# Side-chain changes in a minibinder against a Haemophilus Sel1 repeat protein

A helical glutamate stood out on the target, a Sel1 repeat family protein from Haemophilus: an arginine and several aromatic rings of the starting 66-residue minibinder gathered around it. All structures and binding effects described here were predicted by computation, not measured at the bench.

Target sequence: MNKFKITVTTILLGLSLISVSTYTSAWTAEQSKIAAAMSDRLMQAVNEVEARNYSKAIEYAEPVANTPITEYNQEIVVMAQFFLGYSHLAKKNKKKAILWLQKACKNGHSDSCEMLENNKK

Starting binder: SEEGKEAFREFLERRRDFLKKMLKLDGILKEAFIKYSLKSYKEIFKRPGVSPEEAEEIFYEFLESL

Folding the sequences together gives this model.
Amino acid sequence: MNKFKITVTTILLGLSLISVSTYTSAWTAEQSKIAAAMSDRLMQAVNEVEARNYSKAIEYAEPVANTPITEYNQEIVVMAQFFLGYSHLAKKNKKKAILWLQKACKNGHSDSCEMLENNKK
Amino acid sequence: SEEGKEAFREFLERRRDFLKKMLKLDGILKEAFIKYSLKSYKEIFKRPGVSPEEAEEIFYEFLESL
């Protein structure tokens, strides 16, 4: 058997196994638990917004909005930033609302950008 | 690519419970969630070779299955 052929085959198989392992094992379990906890907390914030309990909505959303953004949690974190801006506006905390809406807008949340424009008066 | 599309489907499966919960939002907040999530997923999965059109098709197909 050719020494170079064995070496190349072993490296390619190793790289494929590493790639599959990376995509299918460690990050999936961690991301599933993070997403479940974050989605539950974000939903609690939404329930409080619907009940007009904006201080509680902020309390629930703030830890989610302060989580470091990754490609796996971006939509959850940015939605929490949007809900913070929304809730602060409802409390007439305009400076804090602008701060959170700016964060969400910079992260590509277009409805937050629209709310900023509507509140520049 | 088919590999990129399968990776995207696996990503969505791992978020099934989250997506179900967010689809229960009322109209304006649900629309804001869907619009932003789709934009985010198009950007993330462009590198694995999923076109924006493919990502949109797969995402809405997944949402219909929920």

That glutamate, target Glu75, met both helix 1 and helix 2 of the binder. Helix 1 also lay against target Trp27, Tyr72 and Ile76, while helix 2 reached Met79, Phe82, Phe83 and Asp111. Each candidate was made by changing the current lead, the best binder design up to that point.

## Tyr41→Thr

With Tyr41→Thr in helix 2, predicted binding was weaker than for the starting design. The tyrosine had rested against target Glu75 and hydrogen-bonded to it. Threonine also carries a hydroxyl, but was probably too short to deliver it. The candidate could not be placed reliably on the target, so its contacts were unknown.

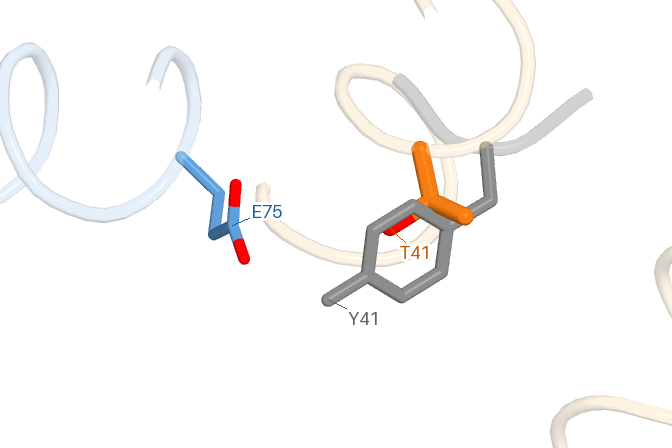
Tyr41→Thr overlaid on the earlier design's pose beside target Glu75, with the old side chain gray, the new one orange and the target blue. These views use one predicted model apiece and draw its polar contacts as dashes; the description keeps to bonds found in a majority of the models.

## Arg15→Asn

Arg15→Asn in helix 1 scored below the current lead. Arginine had formed a salt bridge with target Glu75 and a hydrogen bond to the backbone of target Tyr72. No dependable binding geometry emerged for asparagine, which plausibly lacked the reach and positive charge to do both jobs.

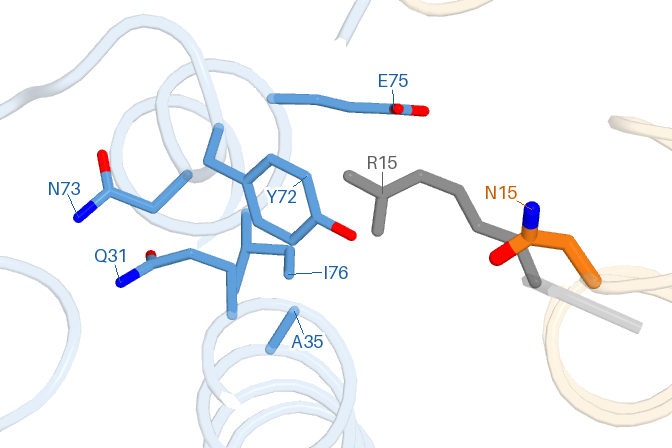
Arg15→Asn among target residues including Tyr72, Asn73, Glu75 and Ile76.

## Phe11→Asn

The Phe11→Asn candidate was expected to be a weaker binder. This helix 1 ring had nestled against target Trp27 and Tyr72. The new complex was uncertain, but a small polar amide would presumably cover those aromatic surfaces poorly.

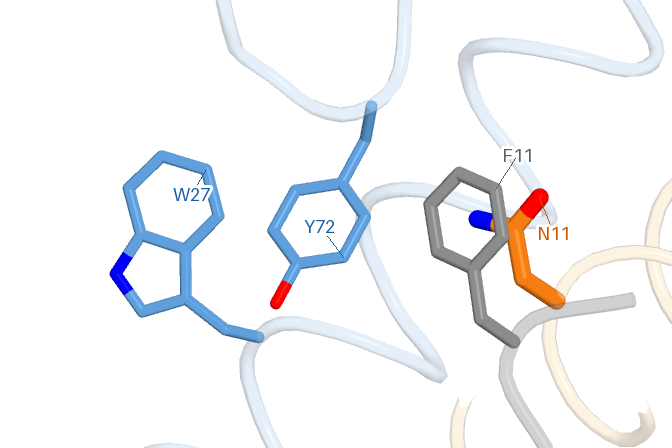
Phe11→Asn beside target Trp27 and Tyr72.

## Tyr36→Arg/Ile44→Tyr

Tyr36→Arg/Ile44→Tyr, both in helix 2, was inferior by the score. Binder Tyr36 had fitted among target Glu75, Val78, Gly108 and His109, hydrogen-bonding to Gln74 and the Asn107 backbone, while binder Ile44 had touched target Glu71. Losing that closely fitted ring may have mattered, but the candidate's placement was unresolved and neither change was tested alone.

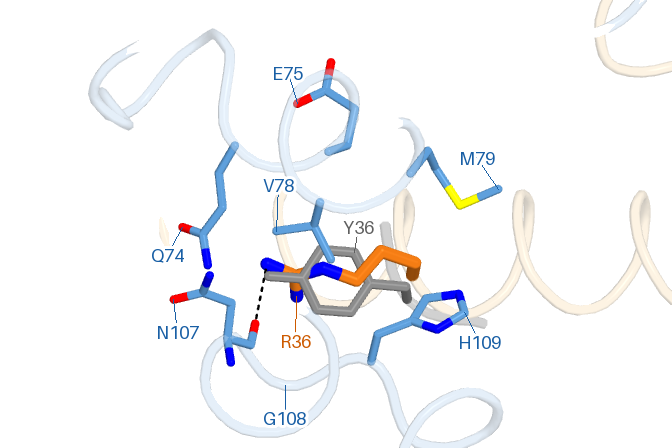
Tyr36→Arg with target residues including Gln74, Glu75, Val78 and Asn107.

## Lys35→Arg

Lys35→Arg scored above the starting design and became the current lead. Both side chains formed a salt bridge from helix 2 to target Asp111, though arginine's broad guanidinium group may have paired better with the carboxylate. New packing elsewhere could also have contributed: binder Phe18 met target Met43, binder Lys21 met target Val46, and binder Leu25 met target Phe83.

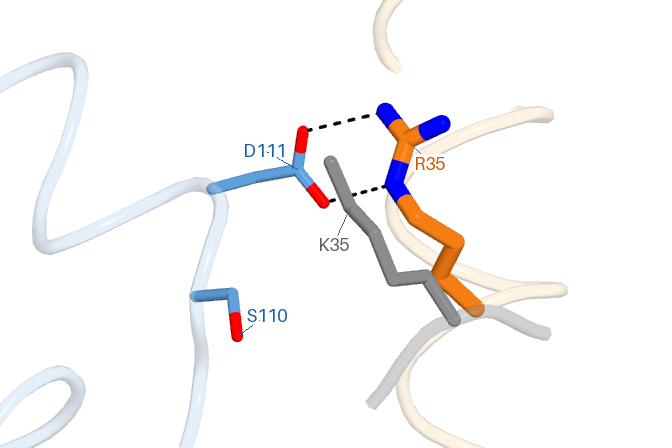
Lys35→Arg next to target Ser110 and Asp111.

## Arg35→Tyr/Tyr36→Arg

Predicted binding was far weaker after Arg35→Tyr/Tyr36→Arg. These helix 2 changes removed the charge facing target Asp111 and the ring lying against target Val78, Met79 and His109, and the resulting complex was too uncertain to interpret. The swap preserved composition, which suggested that the exact placement of charge and ring mattered.

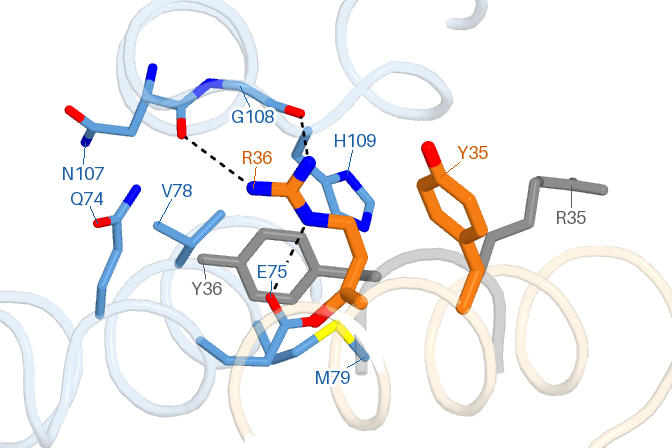
Arg35→Tyr/Tyr36→Arg with target residues including Gln74, Val78, Met79 and His109.

## Arg15→Pro/Leu25→Ile

Arg15→Pro/Leu25→Ile scored far below the current lead. Binder Arg15 had paired with target Glu75, and Leu25, in the loop after helix 1, had leaned on target Val46 and Phe83. The new contacts could not be established. Proline lacks both the charge and the backbone NH that sustains a helix, making it the likelier cause, although isoleucine's share remained unknown.

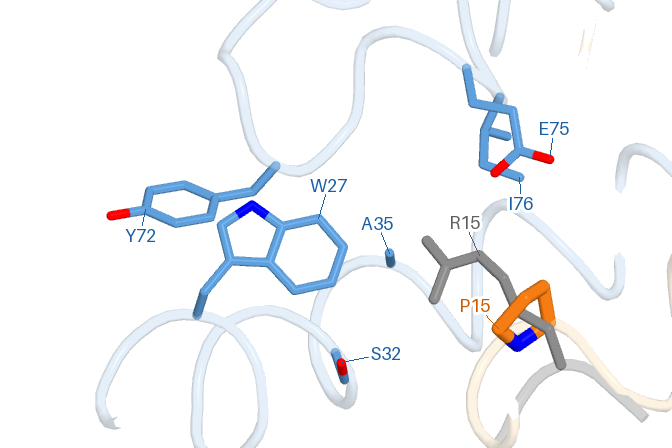
Arg15→Pro superimposed on the earlier design's pose, near target Trp27, Tyr72, Glu75 and Ile76.

## Glu57→Arg

Glu57→Arg was superior by the score and joined Arg35 in the current lead. Neither residue at this helix 3 position made lasting contact with the target, so direct contacts did not explain the gain. Elsewhere, binder Phe18 picked up target Met79 and binder Phe33 picked up target Phe82 and Phe83, while binder Met22 let go of target Leu42, Val46 and Phe83.

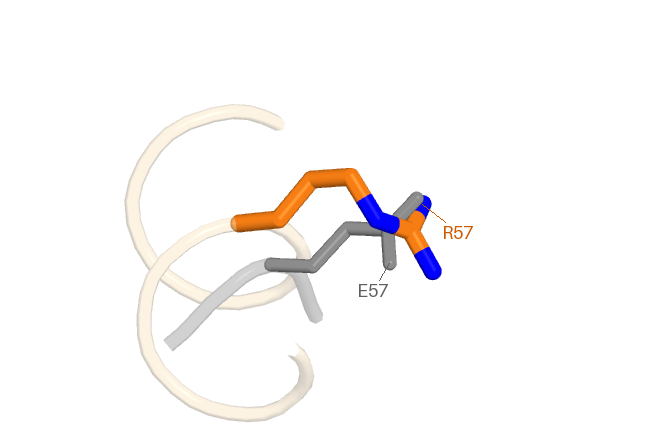
Glu57→Arg, with no target residue near enough to be drawn.

## Leu29→Ala

The Leu29→Ala candidate was expected to be a much weaker binder. From early in helix 2, leucine had pressed into an aromatic patch formed by target Phe82, Phe83 and Tyr86. Alanine gave no trustworthy arrangement of the complex, and its methyl group was probably too small to cover that patch.

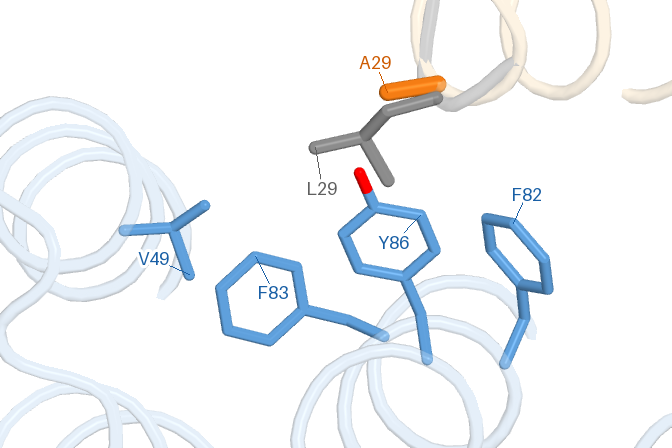
Leu29→Ala laid onto the earlier design's pose, facing target Val49, Phe82, Phe83 and Tyr86.

## Phe18→Met/Leu29→Ala

For Phe18→Met/Leu29→Ala, predicted binding was far weaker than for the current lead. In helix 1, Met18 kept target Ser39 and Ile76 and added Glu75, but lost Leu42, Met43 and Met79. Binder Ala29 retained only target Phe83.

The binder also shifted, breaking its Lys21 salt bridge to target Glu50 and bringing its own Asp26 near that like charge. Since Leu29→Ala alone had already been very costly, methionine's effect could not be judged.

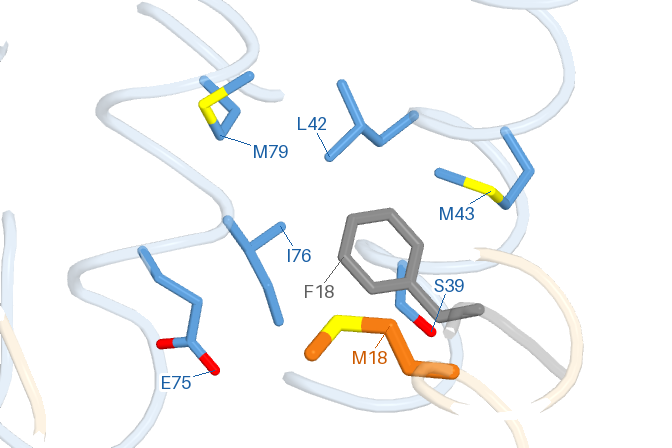
Phe18→Met among target Ser39, Leu42, Met43, Glu75, Ile76 and Met79.

## Arg35→Thr

Arg35→Thr scored below the current lead. Arginine had lain against target Asp111 in a salt bridge, whereas the short, neutral threonine made no persistent target contact. Losing the charge pair was the simplest explanation, although other contacts came and went, including those of binder Phe33, which left target Phe82 and Phe83.

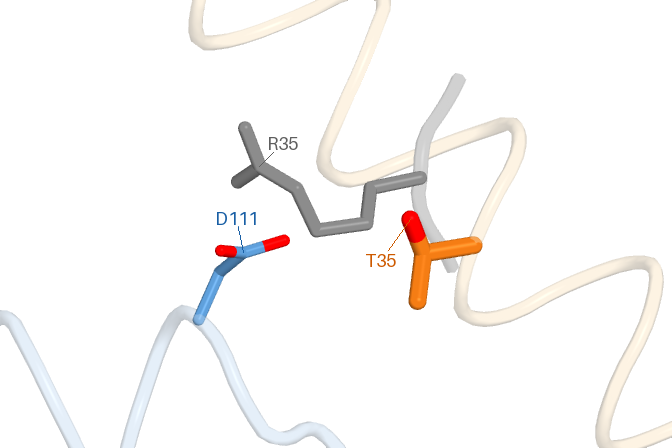
Arg35→Thr opposite target Asp111.

## Phe18→Tyr/Leu29→Phe

Predicted binding was stronger with Phe18→Tyr/Leu29→Phe, and both changes were carried forward. Binder Tyr18 stayed on target Ser39, Leu42, Met43 and Ile76 but lost Met79. Binder Phe29 kept target Phe82, Phe83 and Tyr86 and extended to Val49.

The larger residue at position 29 may have filled the aromatic patch better, but neither change was isolated. Nearby, binder Ser40 gained a hydrogen bond to target Gln74, while binder Phe33 withdrew from target Phe82 and Phe83.

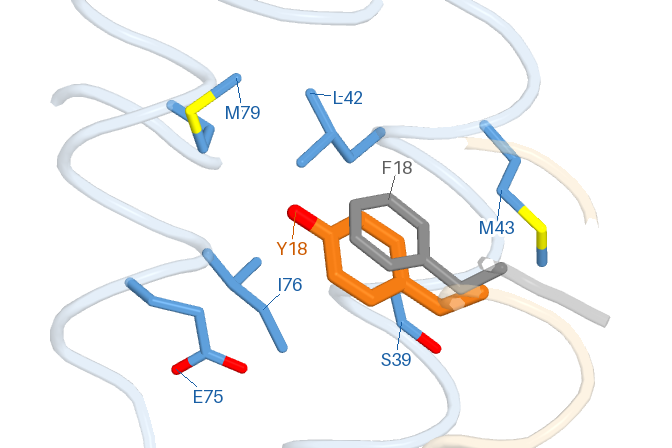
Phe18→Tyr with target Ser39, Leu42, Met43, Glu75, Ile76 and Met79.

## Tyr41→Glu

By the score, Tyr41→Glu was far inferior to the current lead. It replaced a hydrogen-bonding and packing partner of target Glu75 with another acid, and no credible binding position was found. Like threonine, glutamate lacked the ring, and it probably added charge repulsion as well.

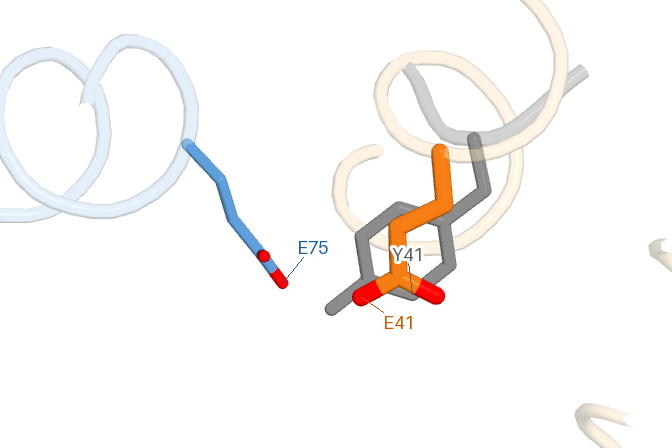
Tyr41→Glu beside target Glu75.

## Tyr18→Gln/Glu43→Asp

Tyr18→Gln/Glu43→Asp was expected to be a far weaker binder. Binder Tyr18 had covered target Ser39, Leu42, Met43 and Ile76, whereas binder Glu43 in helix 2 had only grazed target Gln74. Trading a ring for an amide on a largely nonpolar surface seemed the likelier cause, but the changes came together and the new geometry was unreliable.

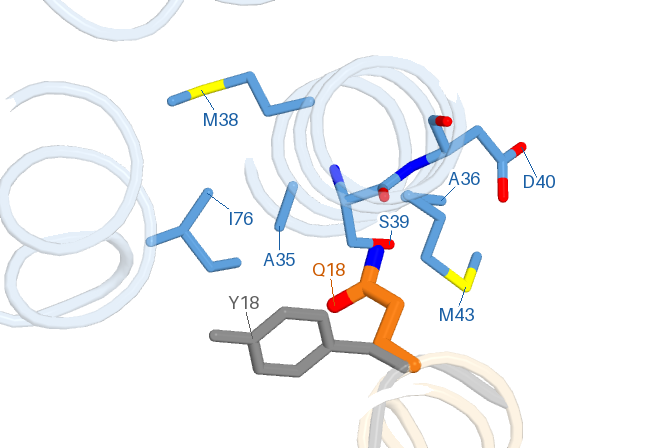
Tyr18→Gln overlaid on the earlier design's pose, near target Ser39, Asp40, Met43 and Ile76.

## Asp17→Ser/Phe29→Ile

The Asp17→Ser/Phe29→Ile candidate scored far below the current lead. Binder position 17, in helix 1, merely brushed target Met43 before and after. Binder Ile29 held on to target Phe83 but lost Val49, Phe82 and Tyr86, and the hydrogen bond from binder Ser40 to target Gln74 disappeared.

The contacts pointed to position 29 without excluding an effect of serine. Leucine, the same size as isoleucine, had covered more of the patch, so branching close to the backbone may have been a poor fit.

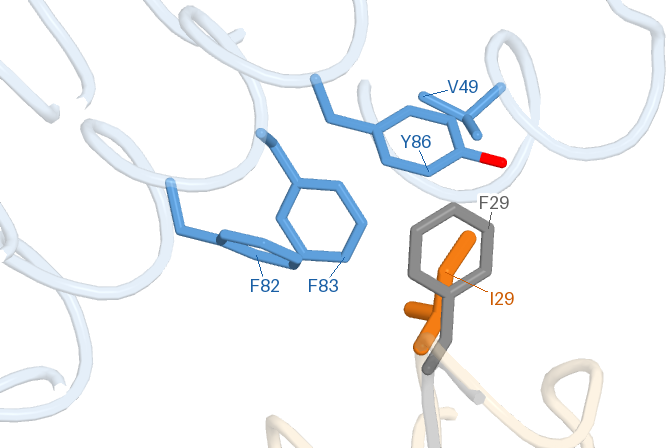
Phe29→Ile facing target Val49, Phe82, Phe83 and Tyr86.

## Met22→Leu/Tyr36→Leu

With Met22→Leu/Tyr36→Leu, predicted binding was much weaker. Met22 in binder helix 1 had touched target Phe83, and binder Tyr36 had combined ring packing with hydrogen bonds to target Gln74 and the Asn107 backbone. A leucine side chain cannot make such bonds. That offered a plausible reason, though the candidate's orientation was unclear and the two effects were not separated.

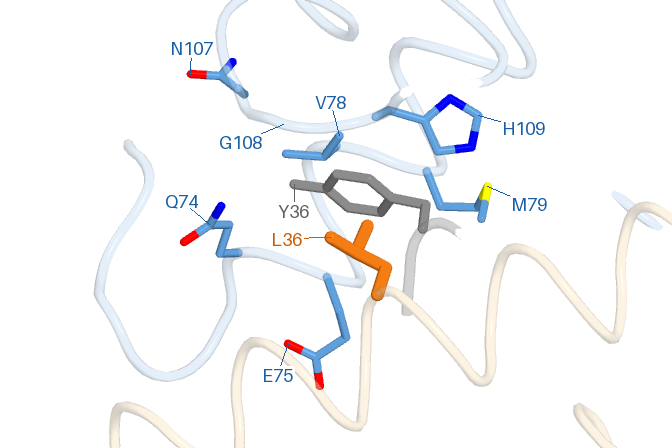
Tyr36→Leu among target residues including Gln74, Glu75, Asn107 and His109.

## Arg15→Lys/Phe33→Met

Arg15→Lys/Phe33→Met scored above the current lead and replaced it. Binder Lys15 preserved the salt bridge to target Glu75 and the hydrogen bond to the target Tyr72 backbone. In helix 2, Phe33 had only skimmed target Met79, whereas Met33 settled among target Leu42, Met43, Val46, Met79 and Phe83.

The binder shifted too: its Lys21 left target Val46 and Asn47 for a salt bridge with Asp40, and its Tyr18 exchanged target Leu42 for Glu75. Flexible methionine may have suited the hydrophobic surface better than a rigid ring, but the gain could be assigned only to the pair.

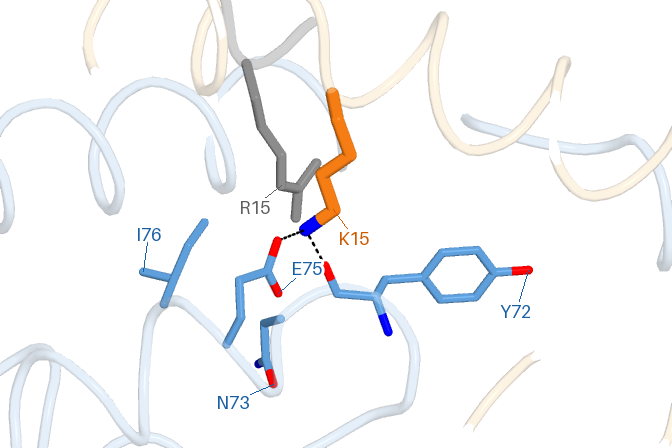
Arg15→Lys beside target Tyr72, Asn73, Glu75 and Ile76.

## The final design

The best design overall combined Arg15→Lys/Phe18→Tyr/Leu29→Phe/Phe33→Met/Lys35→Arg/Glu57→Arg. It was expected to be a far stronger binder than the start, and its interface was predicted with confidence.

Final binder: SEEGKEAFREFLERKRDYLKKMLKLDGIFKEAMIRYSLKSYKEIFKRPGVSPEEAERIFYEFLESL

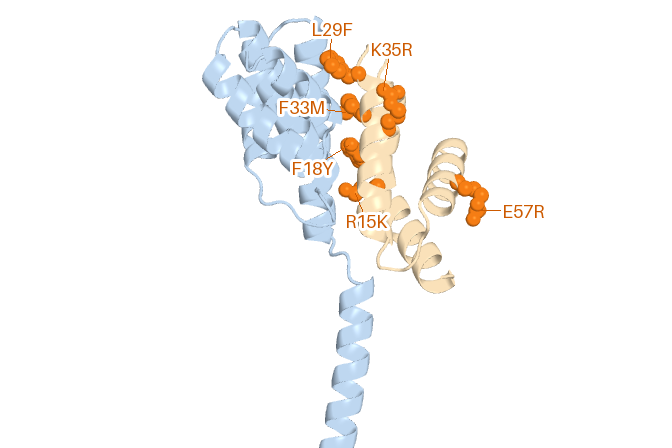
The whole final complex, with the target pale blue, the binder pale orange and side chains that differ from the start as orange spheres.

## What this target wanted from a binder

Around target Glu75, the predictions favored a long positive side chain at binder position 15 and tyrosine at 41. They also favored keeping binder Tyr36 against target Val78 and His109, although it was only ever replaced alongside another change.

On the nonpolar surfaces, the preferred designs had phenylalanine at binder position 11 against target Tyr72, an aromatic ring at 18 against target Met43 and Ile76, and leucine or phenylalanine at 29 against target Phe82, Phe83 and Tyr86. In the best design, binder Met33 spanned the target helices bearing Met43 and Met79. Arginine was favored at binder position 35, though its salt bridge to target Asp111 was not among the final contacts, and at 57, for reasons that stayed unclear.

The predictions argued against short neutral residues or an acid facing target Glu75, small polar replacements for the interface rings, and alanine at binder position 29. On the less direct evidence of paired changes, they also disfavored isoleucine at 29 and proline at 15.